Client: My target is a hemerythrin-like domain-containing protein from Treponema, or possibly one domain of it: MRPVNYVKDDGQSSAFINEPKDFITWDPKLRTGIPDIDSEHENLVVLCNDFYKSLLQNKDTEDYHKVIRRTLERCLNYAAIHFEDEEKLMIAANYDNYRQHKAEHEGFKEKVQIAYTRINQITISEAIKFAHYLRNWIQNHIAYDDKLYIPALVNFLKSKATKPKE

Here is my starting minibinder: SLLSAEEAIDKAIRLLRAYKRGDEEALEEFRELIKEYREANQAPMLIIFYHLAKIFGVEVPEEEFRAPRRLQ

This is the structural model for those sequences.
Amino acid sequence: MRPVNYVKDDGQSSAFINEPKDFITWDPKLRTGIPDIDSEHENLVVLCNDFYKSLLQNKDTEDYHKVIRRTLERCLNYAAIHFEDEEKLMIAANYDNYRQHKAEHEGFKEKVQIAYTRINQITISEAIKFAHYLRNWIQNHIAYDDKLYIPALVNFLKSKATKPKE
Amino acid sequence: SLLSAEEAIDKAIRLLRAYKRGDEEALEEFRELIKEYREANQAPMLIIFYHLAKIFGVEVPEEEFRAPRRLQ
């Protein structure tokens, strides 16, 4: 069962910008074609949605900061695992833009770490703004940046497969 | 016990080539290599082995290439 959006909850397409149902909607266009990477991307989306849901559900509770800190920590920890997996693939493929891609991963981790450190001191409005940052970054990274290294990986493996080893 | 990435790729290619040339035991050796990396939770190498199998047209169940812990 999907979370209910107070505005609507009718299972409409992820293409509807003005009719949200999930904070980040998994879109088949986000697929890379690598099952384990696609699963990791889906898990990141779930964790980001959990963070946003925890903000809305706990904003009036005494445990507010504790709960959102925990859900943000889960997102950061999983992102680090996912980024490490991708960086190892890029290294194995000798991907030309590895350093630039890694810098994007490091920049994201740094921003999440700063928010995590300050989570007890931010307002609900600031936390919601940060949730939107997470959403936009994850969607853009999955949709565009992560797809750039995959052709390089496939081409590298094909080259190794056709070339005899001495 | 685990090989370097380059050594593992070279071994996988050697086994897949041998299988395509008629060495039936090479497929089982390739599946044991996959299992070794799966038990070590080495998702990047499993992804590489998956693509190599696809490149050589060798059928191995997709679930054998899945790392167990970090995806659930």
């Amino acid at each position: 069962m999907r979370p209910v959006n107070y505005v609507k909850d009718d299972g409409q397409s992820s293409a509807f910008i003005n009719e949200p149902k999930d904070f980040i909607t998994w879109d088949p266009k986000l697929r890379t074609g690598i099952p384990d990477i696609d699963s990791e991307h889906e898990n990141l989306v779930v964790l980001c949605n959990d963070f946003y849901k925890s903000l809305l559900q706990n904003k009036d509770t005494e445990d507010y900061h504790k709960v959102i800190r925990r859900t943000l920590e889960r997102c950061l920890n999983y992102a680090a695992i996912h980024f490490e997996d991708e960086e190892k693939l890029m290294i194995a493929a000798n991907y030309d833009n590895y350093r630039q891609h890694k810098a994007e991963h490091e920049g994201f981790k740094e921003k999440v770490q700063i928010a995590y450190t300050r989570i007890n001191q931010i307002t609900i409005s600031e936390a919601i703004k940060f949730a939107h940052y997470l959403r936009n970054w994850i969607q853009n990274h999955i949709a565009y940046d992560d797809k750039l290294y995959i052709p390089a990986l496939v081409n590298f493996l094909k080259s190794k497969a056709t070339k005899p080893k001495e | 016990s685990l090989l370097s990435a380059e050594e593992a790729i070279d071994k996988a290619i050697r086994l897949l080539r041998a299988y395509k040339r008629g060495d039936e035991e090479a497929l089982e050796e390739f599946r044991e290599l996959i299992k070794e990396y799966r038990e070590a939770n080495q998702a990047p190498m499993l992804i590489i082995f998956y693509h190599l199998a696809k490149i050589f047209g060798v059928e191995v169940p997709e679930e054998e290439f899945r790392a167990p812990r970090r995806l659930q």

How does it sit?

Consultant: Every structure and binding outcome here is computed, not measured. The binder's helix 3 lays P44, I47, I48, Y50, H51, L52, I55 and F56 across a largely hydrophobic target surface that includes I34, P35, L89, L157 and A161. On helix 1, I9 and I13 rest against target K160, D10 forms a salt bridge with it, and R17 hydrogen-bonds to the backbone of target A161 and K163. In the binder's tail, R70 pairs with target D85.

Client: Binder I55 packs against target L157 and K158. If I mutate I to Q at position 55, would binding suffer?

Consultant: Yes, predicted binding suffers badly, and the variant has no reliable pose. A polar amide is probably a poor partner for leucine and the hydrocarbon stem of lysine. The starting design stays.

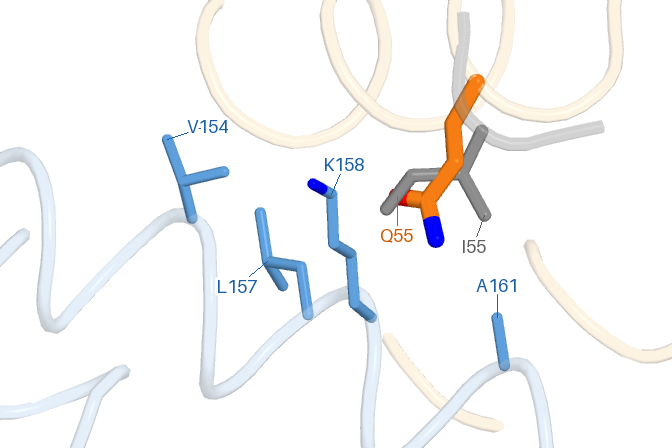
I to Q at position 55 near target V154, L157, K158 and A161, with the old side chain gray, the new one orange and target residues blue. Throughout, dashed lines are the polar contacts of just the one model drawn; the text goes by what most predictions agree on, which may be fewer bonds.

Client: Binder P44 sits on target D85, K88 and L89, while L71 grazes N43 and Y78. Up, down or flat after P to T at position 44 and L to M at position 71?

Consultant: Down, by prediction, so neither is kept. T44 holds K88 and L89 but loses D85, and M71 only brushes N77 and I81. Proline may fit more snugly, but either mutation could be responsible.

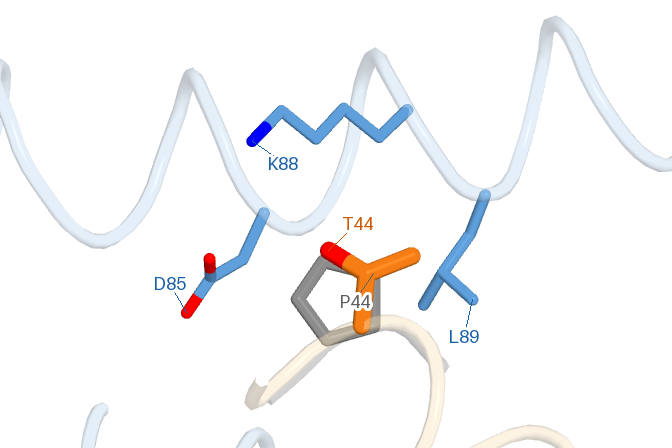
P to T at position 44, with target D85, K88 and L89.

Client: I'm deciding whether to order F to L at position 56, where the ring touches target A161. Better or worse?

Consultant: Better; predicted binding improves, making this the best design so far. Leucine touches the same A161, so the contacts leave the gain unexplained.

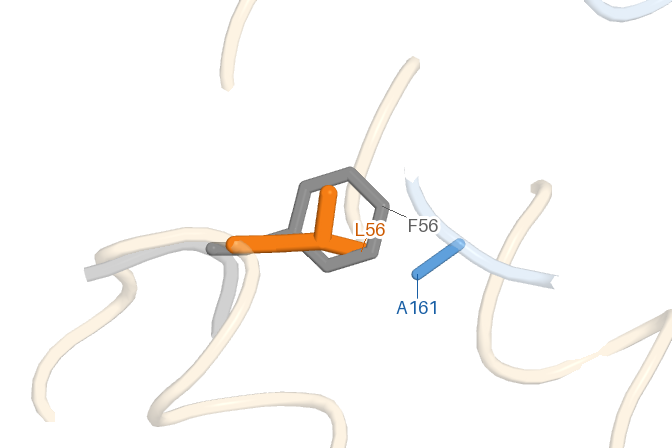
F to L at position 56, with target A161.

Client: Binder I48 lies against target L89 and L157. Would I to L at position 48 hurt binding?

Consultant: Yes, it is predicted to, so I48 stays. Leucine keeps both partners and even reaches L153. Isoleucine's branching may simply fit better; an extra contact does not guarantee a gain.

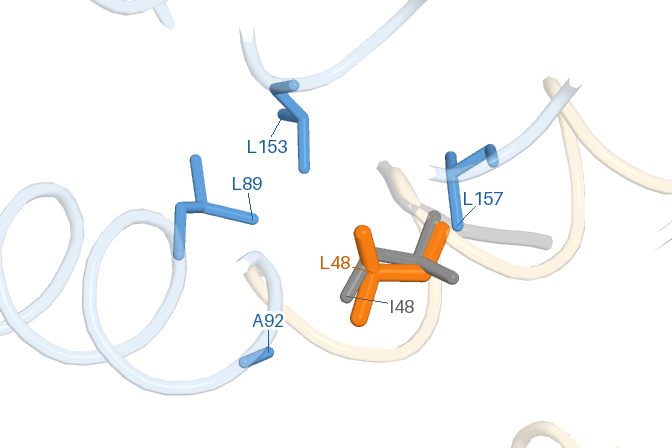
I to L at position 48, with target L89, A92, L153 and L157.

Client: Binder I47 packs against target I34, D36, I37 and L89, and F65 skims D36. Up, down or flat with I to E at position 47 and F to Y at position 65?

Consultant: Far down in the prediction, and both are dropped. E47 touches I34, P35 and D36 and hydrogen-bonds to the D36 backbone, but loses I37 and L89 and brings two negative charges together. Y65 still only skims D36. I suspect the glutamate, though this pair cannot establish that.

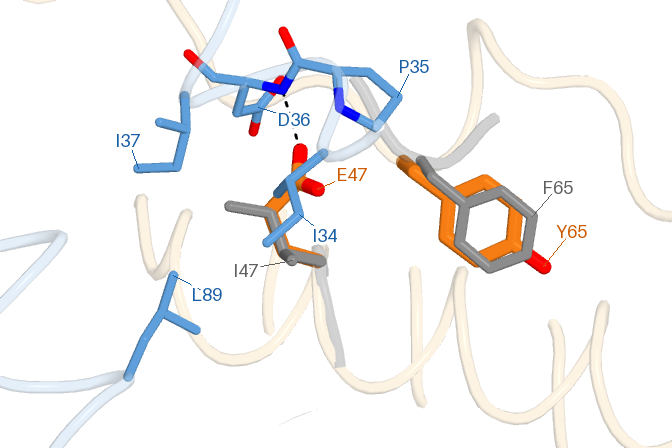
I to E at position 47 and F to Y at position 65, with target I34, P35, D36, I37 and L89.

Client: Binder L52 rests on target L157, and Q72 has no lasting contact. Should I expect better or worse from L to R at position 52 with Q to R at position 72?

Consultant: Much worse predicted binding, so we keep neither. R52 lies against K160 and hydrogen-bonds to the backbone of F156, L157, S159 and A161, while R72 grazes Y78. The pose shifts: some contacts form, but the binder's D10 loses its salt bridge and I13 leaves K160 and A161. The new hydrogen bonds apparently cannot make up for that rearrangement.

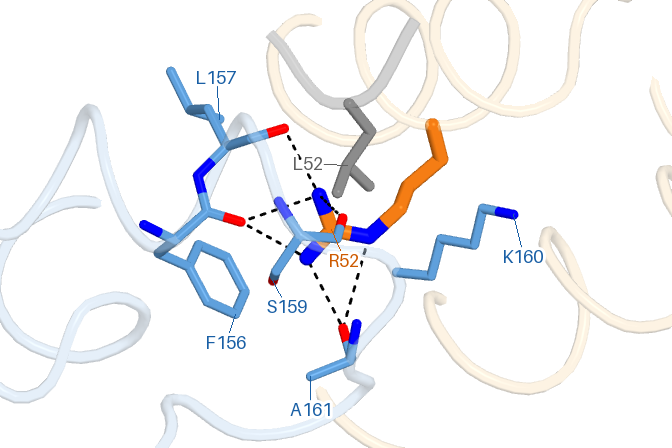
L to R at position 52, with target F156, L157, S159, K160 and A161.

Client: What about I to E at position 47 alone, replacing the isoleucine on target I34, D36, I37 and L89? Would binding suffer?

Consultant: Yes, severely, in the model, so I47 stays. Glutamate again bonds to the D36 backbone and loses I37 and L89. This mutation is enough for a large drop, probably through lost hydrophobic packing and repulsion from D36.

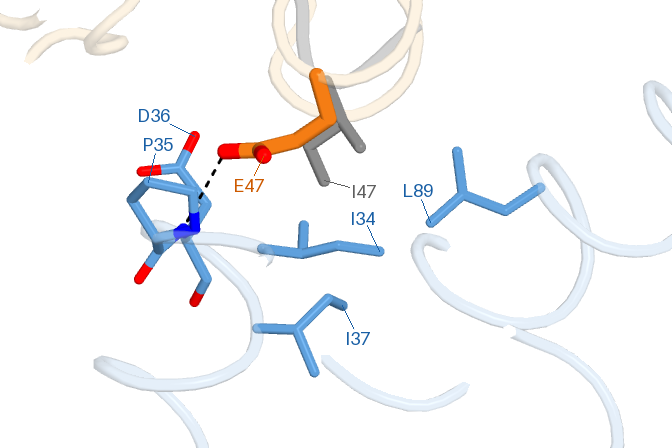
I to E at position 47, with target I34, P35, D36, I37 and L89.

Client: Binder E24, in helix 2, has no consistent target contact, and A67, in the tail, just brushes D36. Up, down or flat after E to P at position 24 and A to N at position 67?

Consultant: Up, as computed, and both join the best design so far. P24 still makes no steady contact, while the N67 backbone hydrogen-bonds to D36. Binder R66 gains target P35, and R69 gains E40 and a backbone hydrogen bond to N43. The tail seems better seated, though neither mutation can be credited alone.

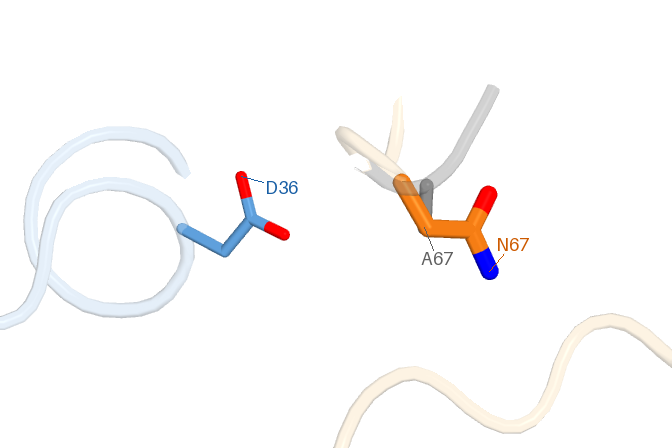
A to N at position 67, with target D36.

Client: I'm considering I to W at position 48 with L to I at position 56. The present residues touch target L89 and L157, and A161, respectively. Better or worse?

Consultant: Far worse by prediction, with no dependable pose, so both are discarded. Tryptophan may be too bulky where even leucine fares worse, but the change at 56 could contribute.

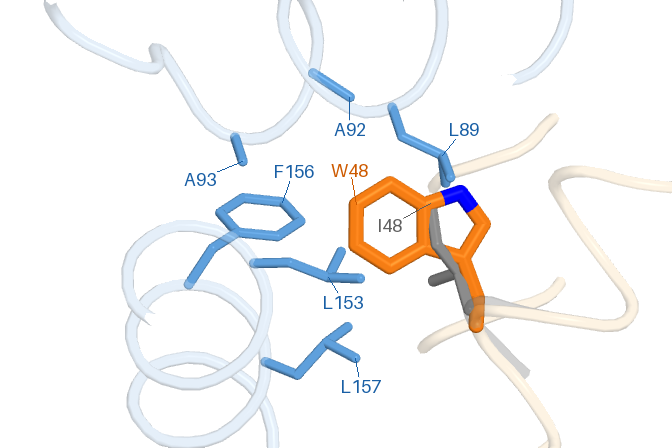
I to W at position 48, with target L89, A92, A93, L153, F156 and L157.

Client: Binder P68 lightly touches target D36 and S39. Would P to K at position 68 cost any binding?

Consultant: Yes, predicted binding falls, and P68 stays. Lysine finds no steady partner, and its neighbours let go: R66 loses target P35, N67 its bond to D36, and R69 its packing on E40. Proline's rigidity probably keeps the tail in position.

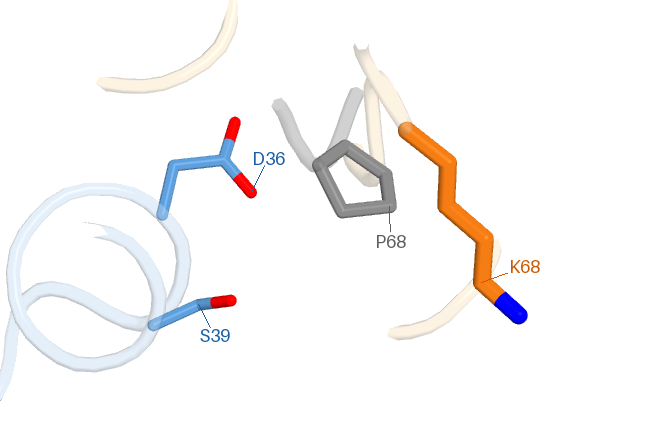
P to K at position 68, with target D36 and S39.

Client: Binder E6 has no regular contact, while I13 packs against target K160 and A161. Up, down or flat for E to L at position 6 plus I to V at position 13?

Consultant: Sharply down in the model, so neither carries forward. L6 barely reaches F156, and V13 keeps A161 but loses K160. Binder Y50 gains P35, while R69 loses E40 and Y78. Valine may be too short, although the two effects cannot be separated.

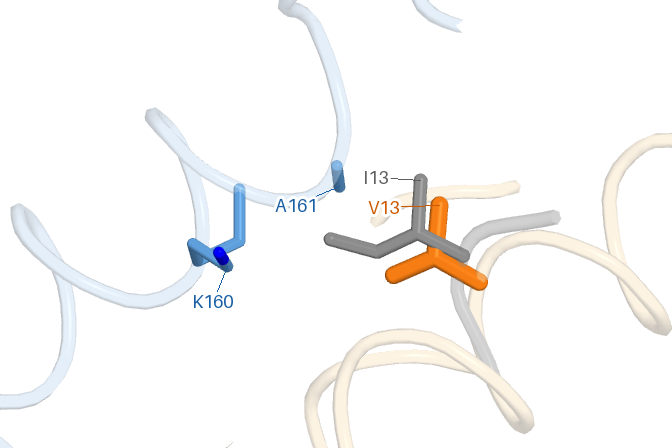
I to V at position 13, with target K160 and A161.

Client: The binder's N67 backbone bonds to target D36, and L71 now packs against N43, V46, L47 and Y78. Would an order for N to R at position 67 with L to S at position 71 get me a better or worse binder?

Consultant: A much worse one, by prediction, so we leave both out. R67 forms salt bridges with E40 and D85, but S71 has no stable contact, binder R66 loses P35 and D36, and R69 loses E40. The new charge pairs seemingly fail to replace the tail's earlier grip.

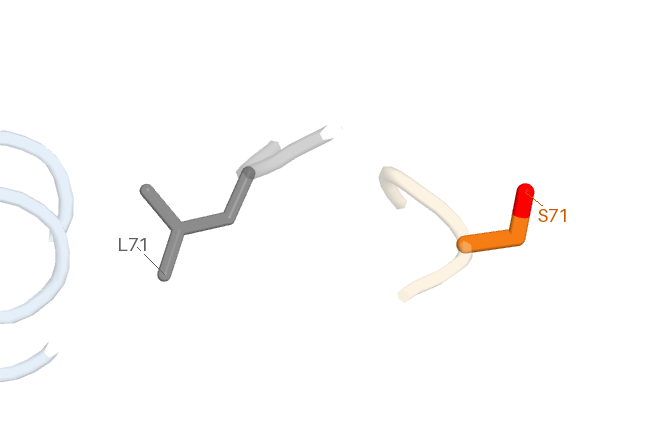
L to S at position 71, with the old binder laid onto the new pose and no target residue near enough to draw.

Client: Binder E6 still has no steady partner. Would binding suffer from E to D at position 6?

Consultant: No, it is expected to hold steady. Aspartate keeps the charge and also lacks a lasting contact, which probably explains it. We stay with E6.

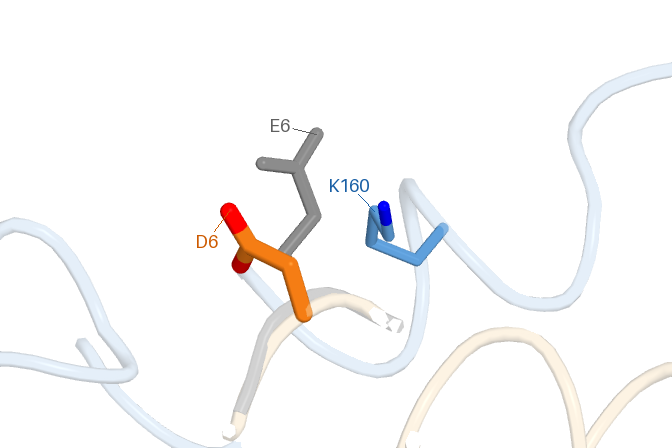
E to D at position 6, with target K160.

Client: Binder H51 touches target I34. Up, down or flat after H to L at position 51?

Consultant: Up, in the prediction, giving a new best design so far. Leucine keeps I34 and adds L153, V154 and L157, so it likely suits this hydrophobic cluster better than polar histidine. Binder I9 also gains L157 and Y50 gains P35, though R69 gives up its bonds to N43, Y78 and D85.

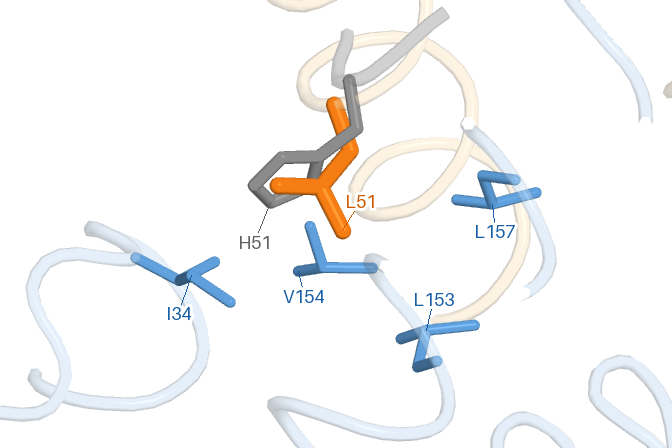
H to L at position 51, with target I34, L153, V154 and L157.

Client: Binder E62 and R66 both lean on target P35, and R66 forms a salt bridge with D36. Is E to I at position 62 with R to K at position 66 better or worse?

Consultant: Worse; predicted binding drops, and neither is kept. I62 retains P35 and binder L71 picks up E40, but K66 only grazes D36. Losing arginine's packing and salt bridge is a plausible cause, though not an isolated one.

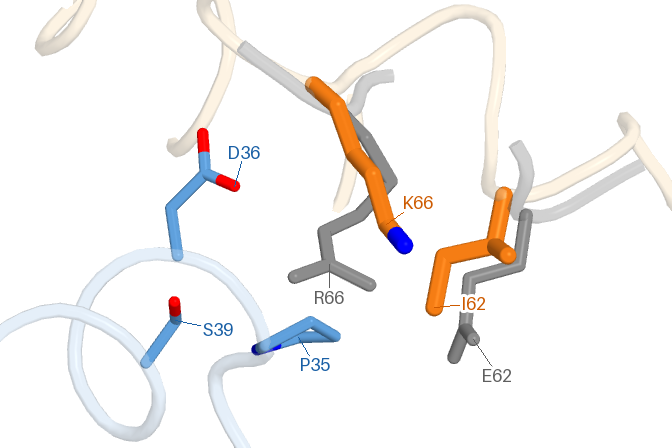
R to K at position 66 and E to I at position 62, with target P35, D36 and S39.

Client: Binder L51 sits among target I34, L153, V154 and L157. Would L to W at position 51 harm binding?

Consultant: Yes, modelled binding weakens, so L51 stays. Tryptophan keeps only V154, and binder I9 loses L157, despite some gains in the tail. The large ring probably cannot settle where leucine does.

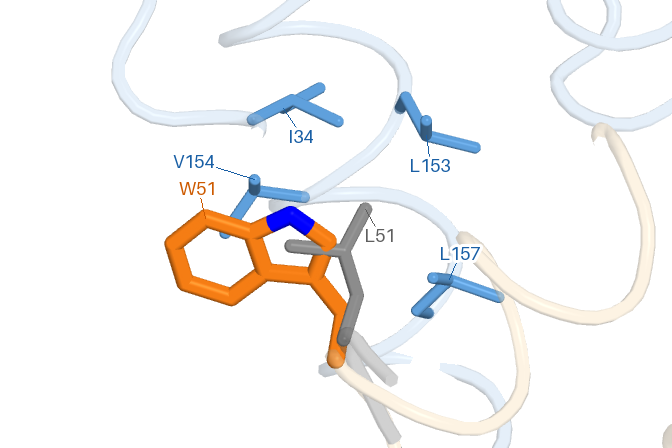
L to W at position 51, with target I34, L153, V154 and L157.

Client: Binder L56 touches target A161. Up, down or flat after L to F at position 56?

Consultant: Flat, as predicted, and L56 remains. Phenylalanine touches A161 too. Leucine's earlier advantage does not reappear, so it may depend on the rest of the design; the contacts don't say why.

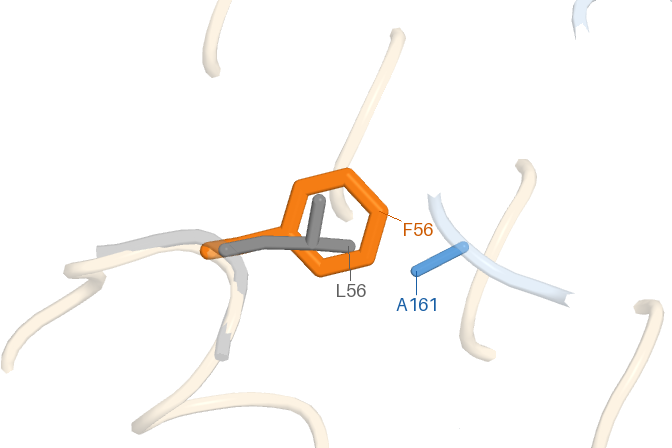
L to F at position 56, with target A161.

Client: Which design is best overall?

Consultant: The one with E to P at position 24, H to L at position 51, F to L at position 56 and A to N at position 67. It has a confidently modelled interface and is predicted to bind far better than the start: SLLSAEEAIDKAIRLLRAYKRGDPEALEEFRELIKEYREANQAPMLIIFYLLAKILGVEVPEEEFRNPRRLQ

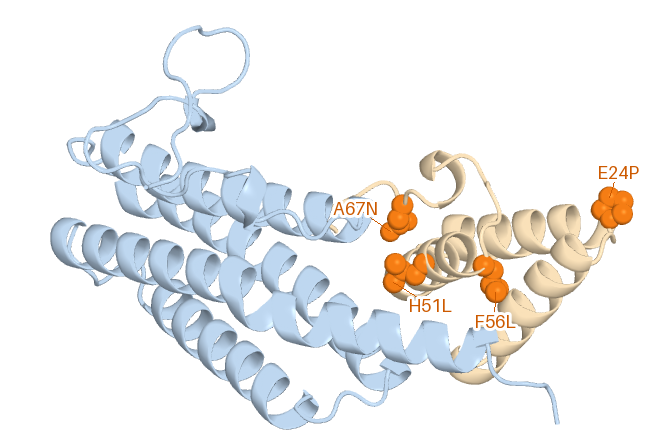
The final complex, with the target pale blue, the binder pale orange and side chains that differ from the start as orange spheres.

Client: So what does this target want from a binder?

Consultant: The predictions favor a closely fitted hydrophobic face on helix 3: isoleucine at 47 and 48 against target L89, leucine at 51 between I34 and L153, V154 and L157, and L52 and I55 on L157. At 56, leucine or phenylalanine serves against A161.

Around that core, they favor keeping binder P44 beside target K88 and L89, and helix 1's I9, D10, I13 and R17 around K160 and A161. In the tail, the favored arrangement has R66 and the N67 backbone holding target D36, a rigid P68, and L71 against target L47, though the evidence for several of these comes from paired mutations.

They disfavor polar or charged residues in the hydrophobic face, especially an acid facing D36, along with tryptophan at 51 and probably 48. New hydrogen bonds or salt bridges are not expected to help when they come at the cost of existing packing.